Student: The target is BioV, a pimelyl-ACP methyl ester esterase from Campylobacterota: MKICKNFFSGFCFEDECELFDDYLIQNDFTVAGFSYGAIKAFEYVLNSSFRVDKLQLFSPAFFQNFDEKFKRTQLMYFKKDEDSYIENFLKNVIYPSNKDISNYFKKGSKEELEELLTYVWEEEKLQKVLEKGVKIEVYLGAEDKIIDALKAKDFLKSYATVYYFKDKGHLL

The starting design is an 82-residue minibinder: NEVFAGLDDGKLNNRLLTQLVKALLDAEDLAEQGRDTPEVQALIAKIKAAEEKLIELGDEEDPEIEKLVYEIVAKMQAMQNQ

This is the structural model for those sequences.
Amino acid sequence: MKICKNFFSGFCFEDECELFDDYLIQNDFTVAGFSYGAIKAFEYVLNSSFRVDKLQLFSPAFFQNFDEKFKRTQLMYFKKDEDSYIENFLKNVIYPSNKDISNYFKKGSKEELEELLTYVWEEEKLQKVLEKGVKIEVYLGAEDKIIDALKAKDFLKSYATVYYFKDKGHLL
Amino acid sequence: NEVFAGLDDGKLNNRLLTQLVKALLDAEDLAEQGRDTPEVQALIAKIKAAEEKLIELGDEEDPEIEKLVYEIVAKMQAMQNQ
Repeated sequence: MKICKNFFSGFCFEDECELFDDYLIQNDFTVAGFSYGAIKAFEYVLNSSFRVDKLQLFSPAFFQNFDEKFKRTQLMYFKKDEDSYIENFLKNVIYPSNKDISNYFKKGSKEELEELLTYVWEEEKLQKVLEKGVKIEVYLGAEDKIIDALKAKDFLKSYATVYYFKDKGHLL
Repeated sequence: NEVFAGLDDGKLNNRLLTQLVKALLDAEDLAEQGRDTPEVQALIAKIKAAEEKLIELGDEEDPEIEKLVYEIVAKMQAMQNQ
């Protein structure tokens, strides 16, 4: 089992950092996160007194372009049948790949889902992270079924180097 | 623009729950706009009770609950037009 240092896991994931080995930098001054974990990685770097040179955001959870009805509907479906919701979520996470993620599963909570759906990426916070000398990298797949990758790219490109892949999804 | 899991998957009760989510948002909006009347509060309570019943039913269809949801939606639309 690979040890995931300075890596924040996505919703329903734990210890999944090796899935990103094609891009992931593992050193003392690089922090990374996948999806929901990208939010946690970003907030960690924003509030940390430790030196961070690079922040890698893999398919960051980005839902501020969706309205309140969408967000409440997601939470209602999760409340109604958590297992069915998670099964469909993971199917969309894997698309279009056929990667086996069974070794990385950790059942997510309603609190985590609500947090990721309601988080707002603020330009002021992004600017503060840059002012600390942190270089931000964002990795996005055009086939992503979880987030609107184009909306995320357009918002984040002013603060980060964005790698946008035509043939990849949420897992890259 | 596709969204992740939890969208309407062709199941009636998921569609009914989605209608109730909209109805609740609309009723809350009326209350916020200064129309926080006993009638609006009664409708909010009715919506929340219907949501809980649909959650208890899972995918089991109940024509009485379906009828109730459609009556709630019609009532909400009527109140918005006042």

How does it sit on the target?

Tutor: Every structure and effect here is a prediction, with no measured binding behind it. The binder's opening loop sets Phe4 among target residues including Phe63, Tyr85, Phe89 and Leu117. Its first helix lies along the target's helical stretch from Lys69 to Lys80, and its second meets the target's Met76, Lys79 and Lys80.

Student: What happens with serine in place of the binder's Val3?

Tutor: The mutation is predicted to be neutral. In the opening loop, valine rests against the target's Phe66 and Phe70, while serine only grazes the surface. Those nonpolar contacts seem to add little, and the starting design stays.

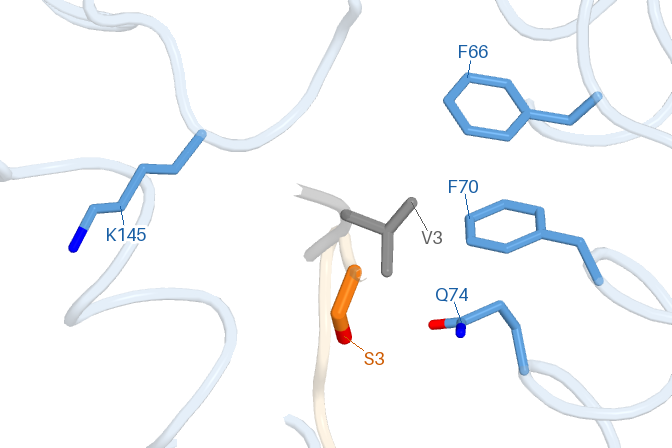
Serine (orange) in place of the binder's Val3 (gray), with target residues Phe66, Phe70, Gln74 and Lys145 in blue. In every panel, a dashed line is a polar contact in that particular model; only those that persist from model to model count as bonds in the text.

Student: And isoleucine in place of Thr18, in the first helix?

Tutor: Predicted affinity is about the same, so threonine stays. Its hydrogen bond to the target's Tyr77 appears dispensable, since isoleucine has no hydroxyl and makes only glancing contact.

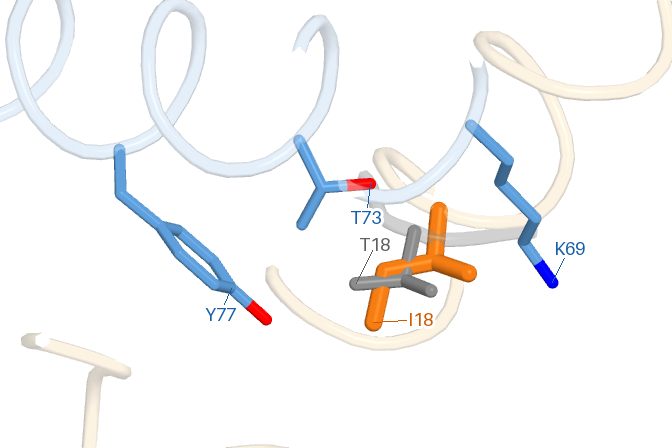
Isoleucine in place of Thr18, with the target's Lys69, Thr73 and Tyr77.

Student: What about glutamine in place of its neighbour Leu17?

Tutor: That is predicted to be strongly deleterious. Leucine lies against the target's Met76 and Lys80, whereas the glutamine design cannot be placed reliably. A polar amide may be a poor partner for methionine and the hydrocarbon part of lysine.

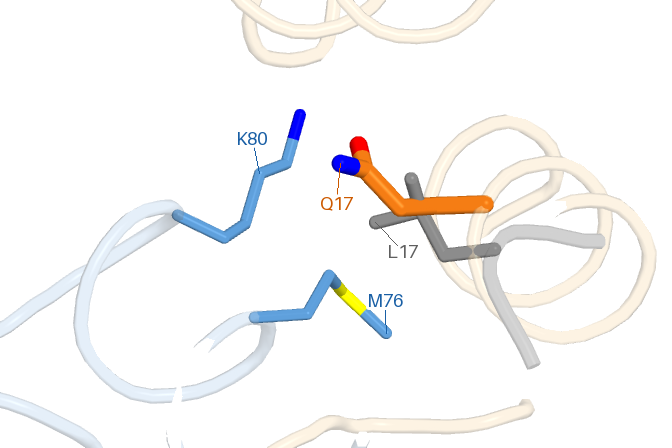
Glutamine in place of Leu17, with the target's Met76 and Lys80.

Student: How does serine in place of Lys22 fare?

Tutor: It is predicted to be neutral and is not kept. Both side chains reach from the first helix to the target's Lys69, so neither length nor positive charge seems important here.

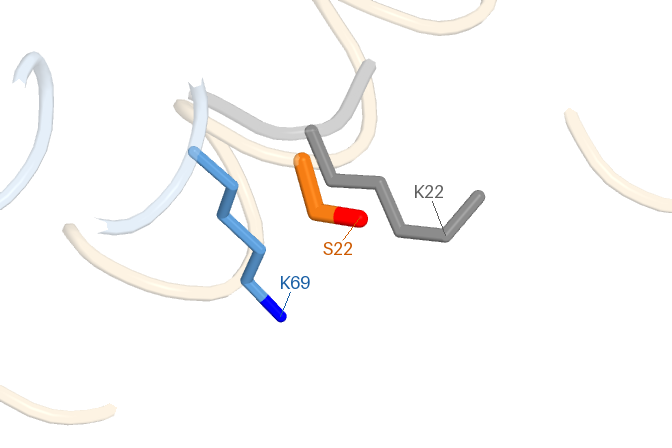
Serine in place of Lys22, with the target's Lys69.

Student: And aspartate in place of Asn14?

Tutor: Predicted affinity is far lower. This first-helix asparagine lies against the target's Tyr77, hydrogen-bonds to it through the backbone, and also bonds to the target's Lys80. The aspartate design has no dependable bound arrangement. Losing the amide's hydrogen-bond donor, or adding negative charge near the target's Asp81, could be responsible.

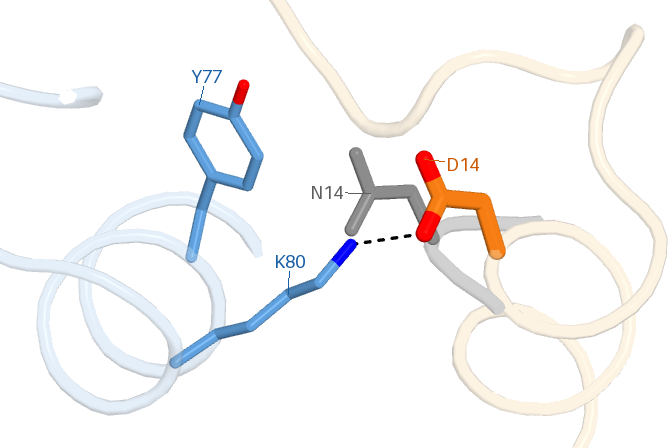
Aspartate in place of Asn14, with the target's Tyr77 and Lys80.

Student: What does phenylalanine in place of Leu25 do?

Tutor: It is predicted to be strongly beneficial, giving the best design so far. From the first helix, leucine contacts the target's Glu68, Lys69 and Arg72, while the ring keeps only Lys69, so local contacts do not explain the gain. Elsewhere, the binder's Lys11 gains a salt bridge and its Asn14 a hydrogen bond, both with the target's Asp81, and its Leu17 reaches the target's Tyr77. The larger side chain may seat the helix differently.

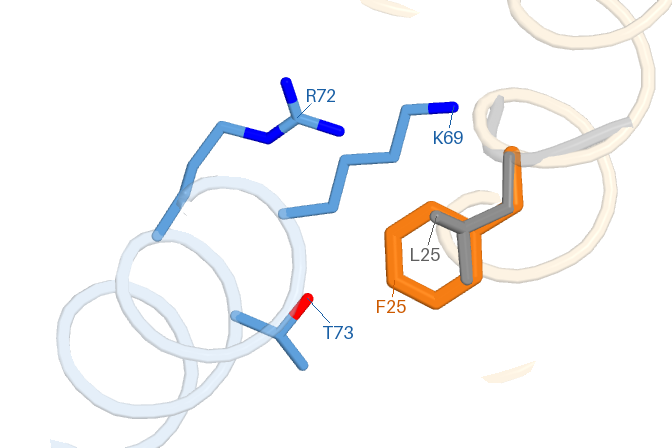
Phenylalanine in place of Leu25, with the old binder laid onto the new pose beside the target's Lys69, Arg72 and Thr73.

Student: With Phe25 carried forward, what about asparagine in place of Glu2?

Tutor: Predicted affinity hardly moves, and glutamate stays. It skims the target's Lys145, whereas asparagine hydrogen-bonds to the backbone of the target's Ile147. Near the end of the binder's chain, such a bond may merely replace one with water.

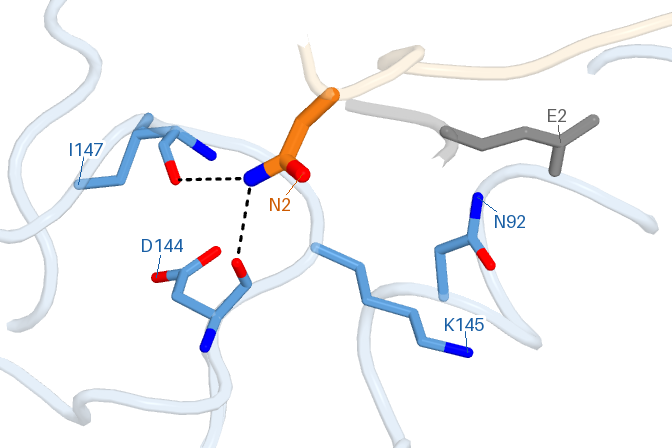
Asparagine in place of Glu2, with the target's Asn92, Asp144, Lys145 and Ile147.

Student: And methionine in place of Ile44, in the second helix?

Tutor: This is predicted to be neutral and is not adopted. Neither residue has a consistent contact with the target, which fits the lack of effect.

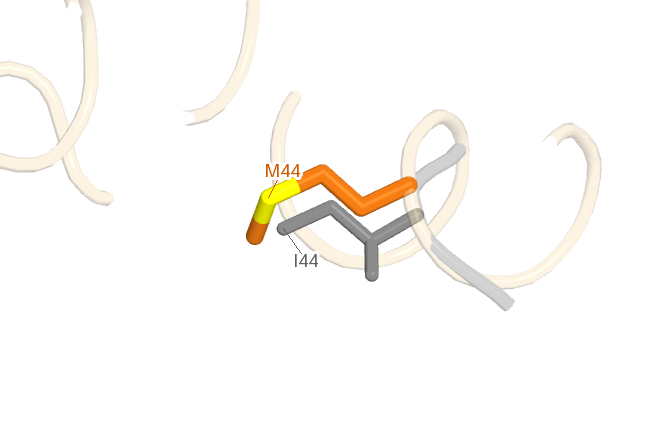
Methionine in place of Ile44, with no target residue near enough to draw.

Student: What comes of arginine in place of Glu51?

Tutor: The mutation is predicted to be highly deleterious. Glutamate in the second helix leans on the target's Met76, and with arginine the binder's placement becomes uncertain. Repulsion is a plausible cause, since this face of the target carries Arg72, Lys79 and Lys80.

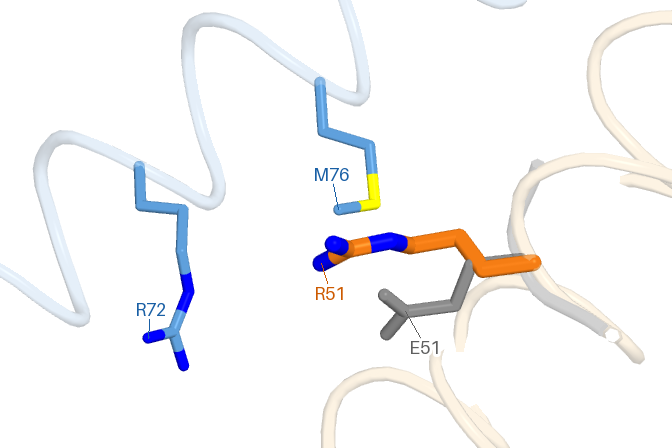
Arginine in place of Glu51, laid onto the earlier design's pose beside the target's Arg72 and Met76.

Student: Back in the opening loop, how about phenylalanine in place of Leu7?

Tutor: Predicted affinity is much lower than for the best design so far. The ring keeps the target's Tyr77 and Lys80 as partners, but trades Tyr85 for Ser84, and a backbone hydrogen bond to the target's Asn88 disappears. The binder's Ala5 also loses its hold on the target's Gln74 and Phe89, suggesting that the extra bulk displaces the loop.

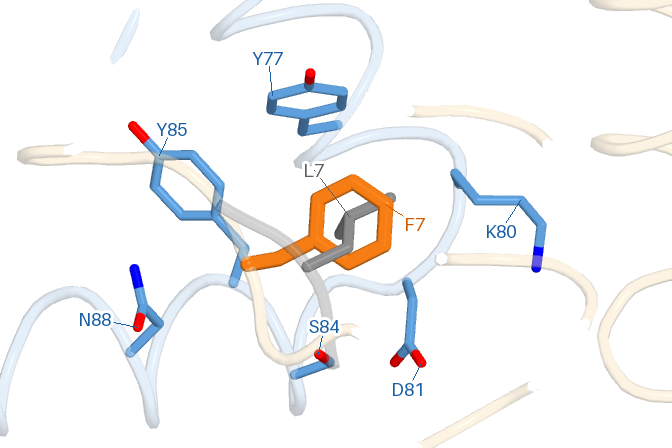
Phenylalanine in place of Leu7, with target residues including Tyr77, Lys80, Ser84, Tyr85 and Asn88.

Student: And phenylalanine in place of Leu17?

Tutor: Predicted affinity is higher, making this the best design so far. Both residues contact the target's Met76, Tyr77 and Lys80, and nearby contacts shift: the binder's Phe25 gains the target's Arg72, while its Val21 moves from the target's Thr73 and Tyr77 to Met76. A broader nonpolar surface probably covers this patch better, consistent with glutamine's poor showing.

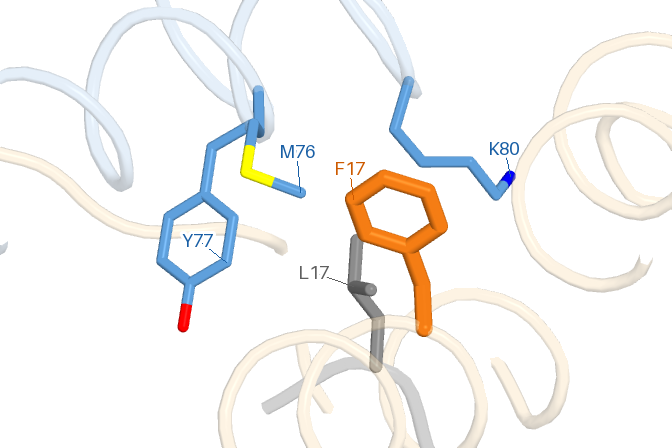
Phenylalanine in place of Leu17, with the target's Met76, Tyr77 and Lys80.

Student: Keeping Phe17 and Phe25, what happens with aspartate in place of Glu28?

Tutor: It is predicted to be deleterious. Glutamate forms a salt bridge from the first helix to the target's Arg72, which aspartate scarcely reaches. The charge is the same, so the side chain being one carbon shorter is the likely cause.

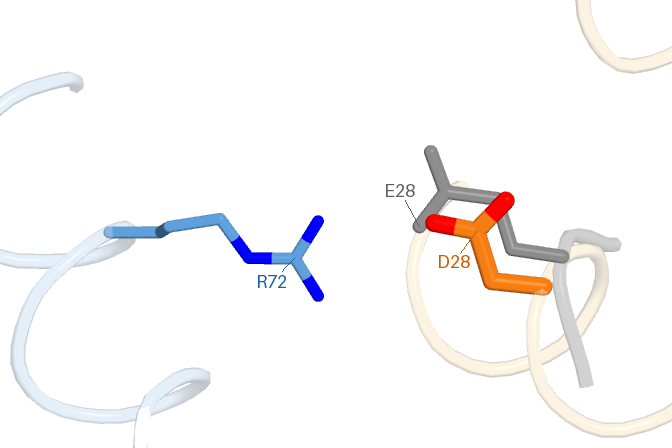
Aspartate in place of Glu28, with the target's Arg72.

Student: What about tyrosine in place of Val21, on the same helix?

Tutor: Predicted affinity is far lower. Valine contacts the target's Met76, while tyrosine adds Arg72 and Thr73 and a hydrogen bond to the Arg72 backbone. These added contacts do not account for the loss, though the ring may be too large for the space between the helices.

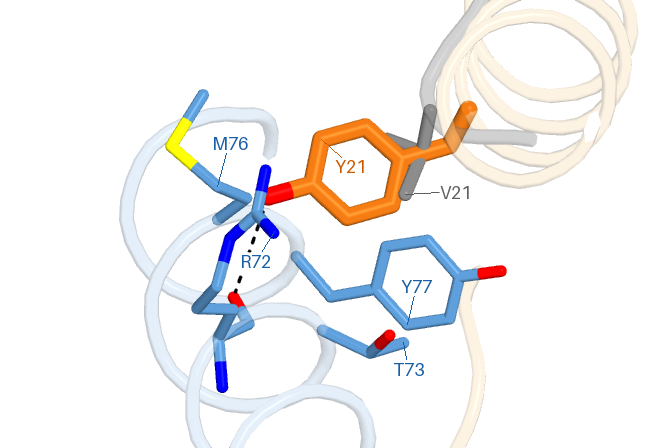
Tyrosine in place of Val21, with the target's Arg72, Thr73, Met76 and Tyr77.

Student: And alanine in place of Leu54?

Tutor: That is predicted to be deleterious. Either residue only brushes the target's Lys80, so the interface offers no clear explanation. Leucine might help brace the second helix within the binder.

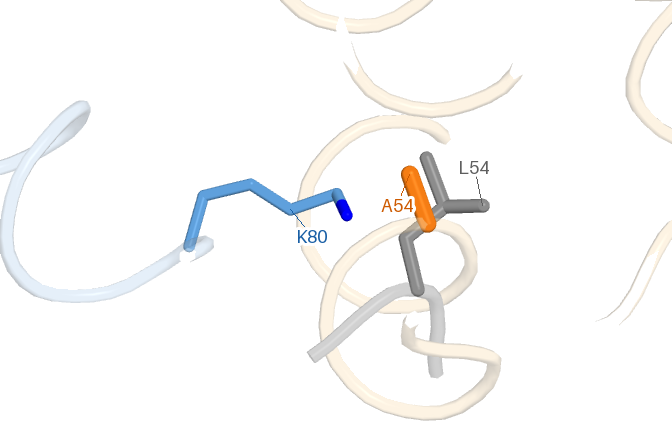
Alanine in place of Leu54, with the target's Lys80.

Student: How does valine in place of Ala5 turn out?

Tutor: Predicted affinity is essentially unchanged, so alanine stays. Valine preserves the loop's backbone hydrogen bond to the target's Gln74 and its contacts with Tyr85 and Phe89, and adds Asn88. There seems to be room for a little more bulk, but no reward.

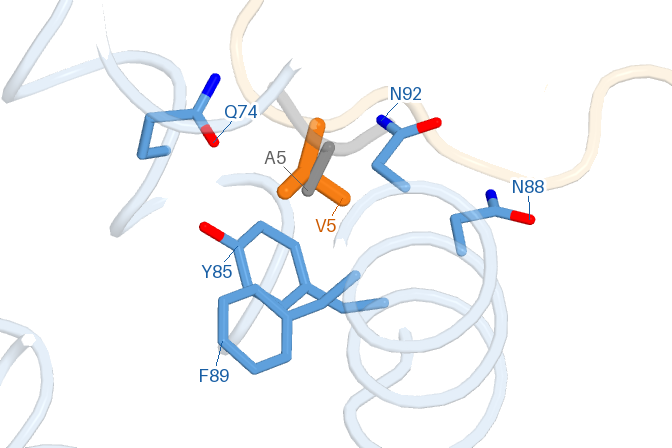
Valine in place of Ala5, with the target's Gln74, Tyr85, Asn88, Phe89 and Asn92.

Student: What about glutamate in place of Leu7?

Tutor: It is predicted to be strongly deleterious. Leucine nestles against the target's Tyr77, Lys80 and Asp81, while glutamate holds no lasting contact. The binder also loses the backbone bond from Asp8 to the target's Ser84 and the salt bridge from Lys11 to the target's Asp81. Taken with the phenylalanine result, this suggests a site suited to a nonpolar side chain of moderate size.

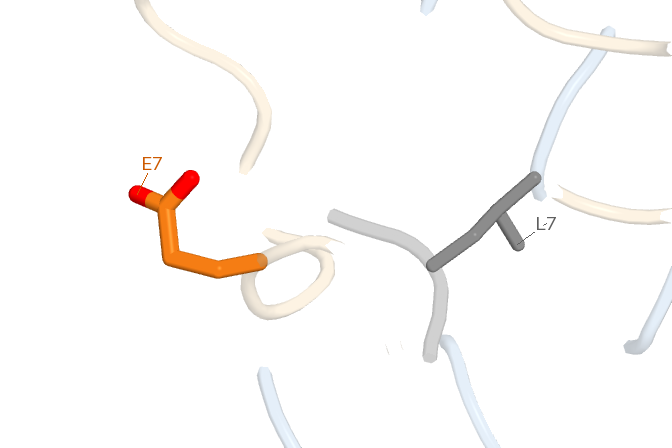
Glutamate in place of Leu7, with the old binder laid onto the new pose and no target residue near enough to draw.

Student: And tyrosine in place of Phe17?

Tutor: The mutation is predicted to be neutral, so phenylalanine remains. Tyrosine covers the same target residues, Met76, Tyr77 and Lys80, and adds a hydrogen bond to the Met76 backbone. The ring appears to be what matters, with the hydroxyl simply tolerated.

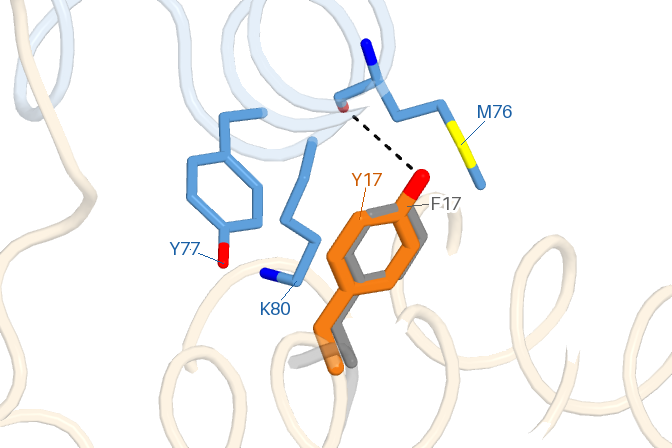
Tyrosine in place of Phe17, with the target's Met76, Tyr77 and Lys80.

Student: Which design is best overall?

Tutor: The one with phenylalanine in place of both Leu17 and Leu25, whose predicted affinity is far higher than the starting design's: NEVFAGLDDGKLNNRLFTQLVKALFDAEDLAEQGRDTPEVQALIAKIKAAEEKLIELGDEEDPEIEKLVYEIVAKMQAMQNQ

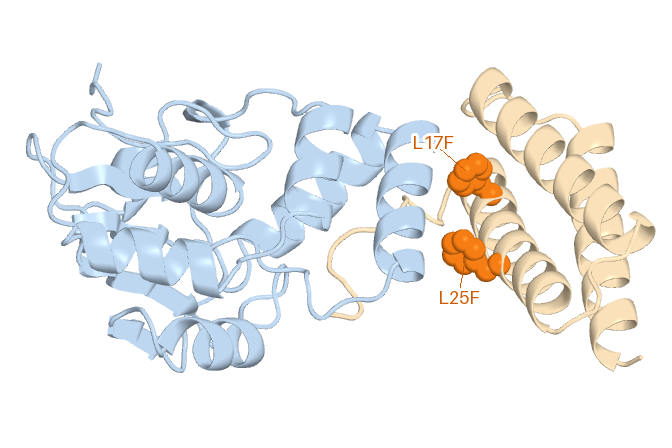
The final complex, with the target pale blue, the binder pale orange and the changed side chains, Phe17 and Phe25, as orange spheres.

Student: So what does this target want from a binder?

Tutor: The predictions favor nonpolar side chains sized to their sites. On the binder's first helix, that means an aromatic ring at 17 against the target's Met76, Tyr77 and Lys80, phenylalanine at 25 against its Lys69 and Arg72, and a compact valine at 21 between them. In the binder's loop, they favor leucine at 7 and accept alanine or valine at 5. The binder's Phe4 sits in a largely hydrophobic pocket, although no mutation tests it.

Around these, the modelled interface joins the binder's Asn14 to the target's Lys80 and Asp81, and uses the full reach of the binder's Glu28 to meet Arg72. Untested salt bridges link the binder's Lys11, Asp29 and Glu52 to the target's Asp81, Lys69 and Lys79, respectively. Binder positions 2, 3, 18, 22 and 44 tolerate the mutations tried.

The predictions disfavor a ring or negative charge at binder position 7, aspartate at 14 or 28, glutamine at 17, a bulky ring at 21, positive charge at 51, and trimming the leucine at 54.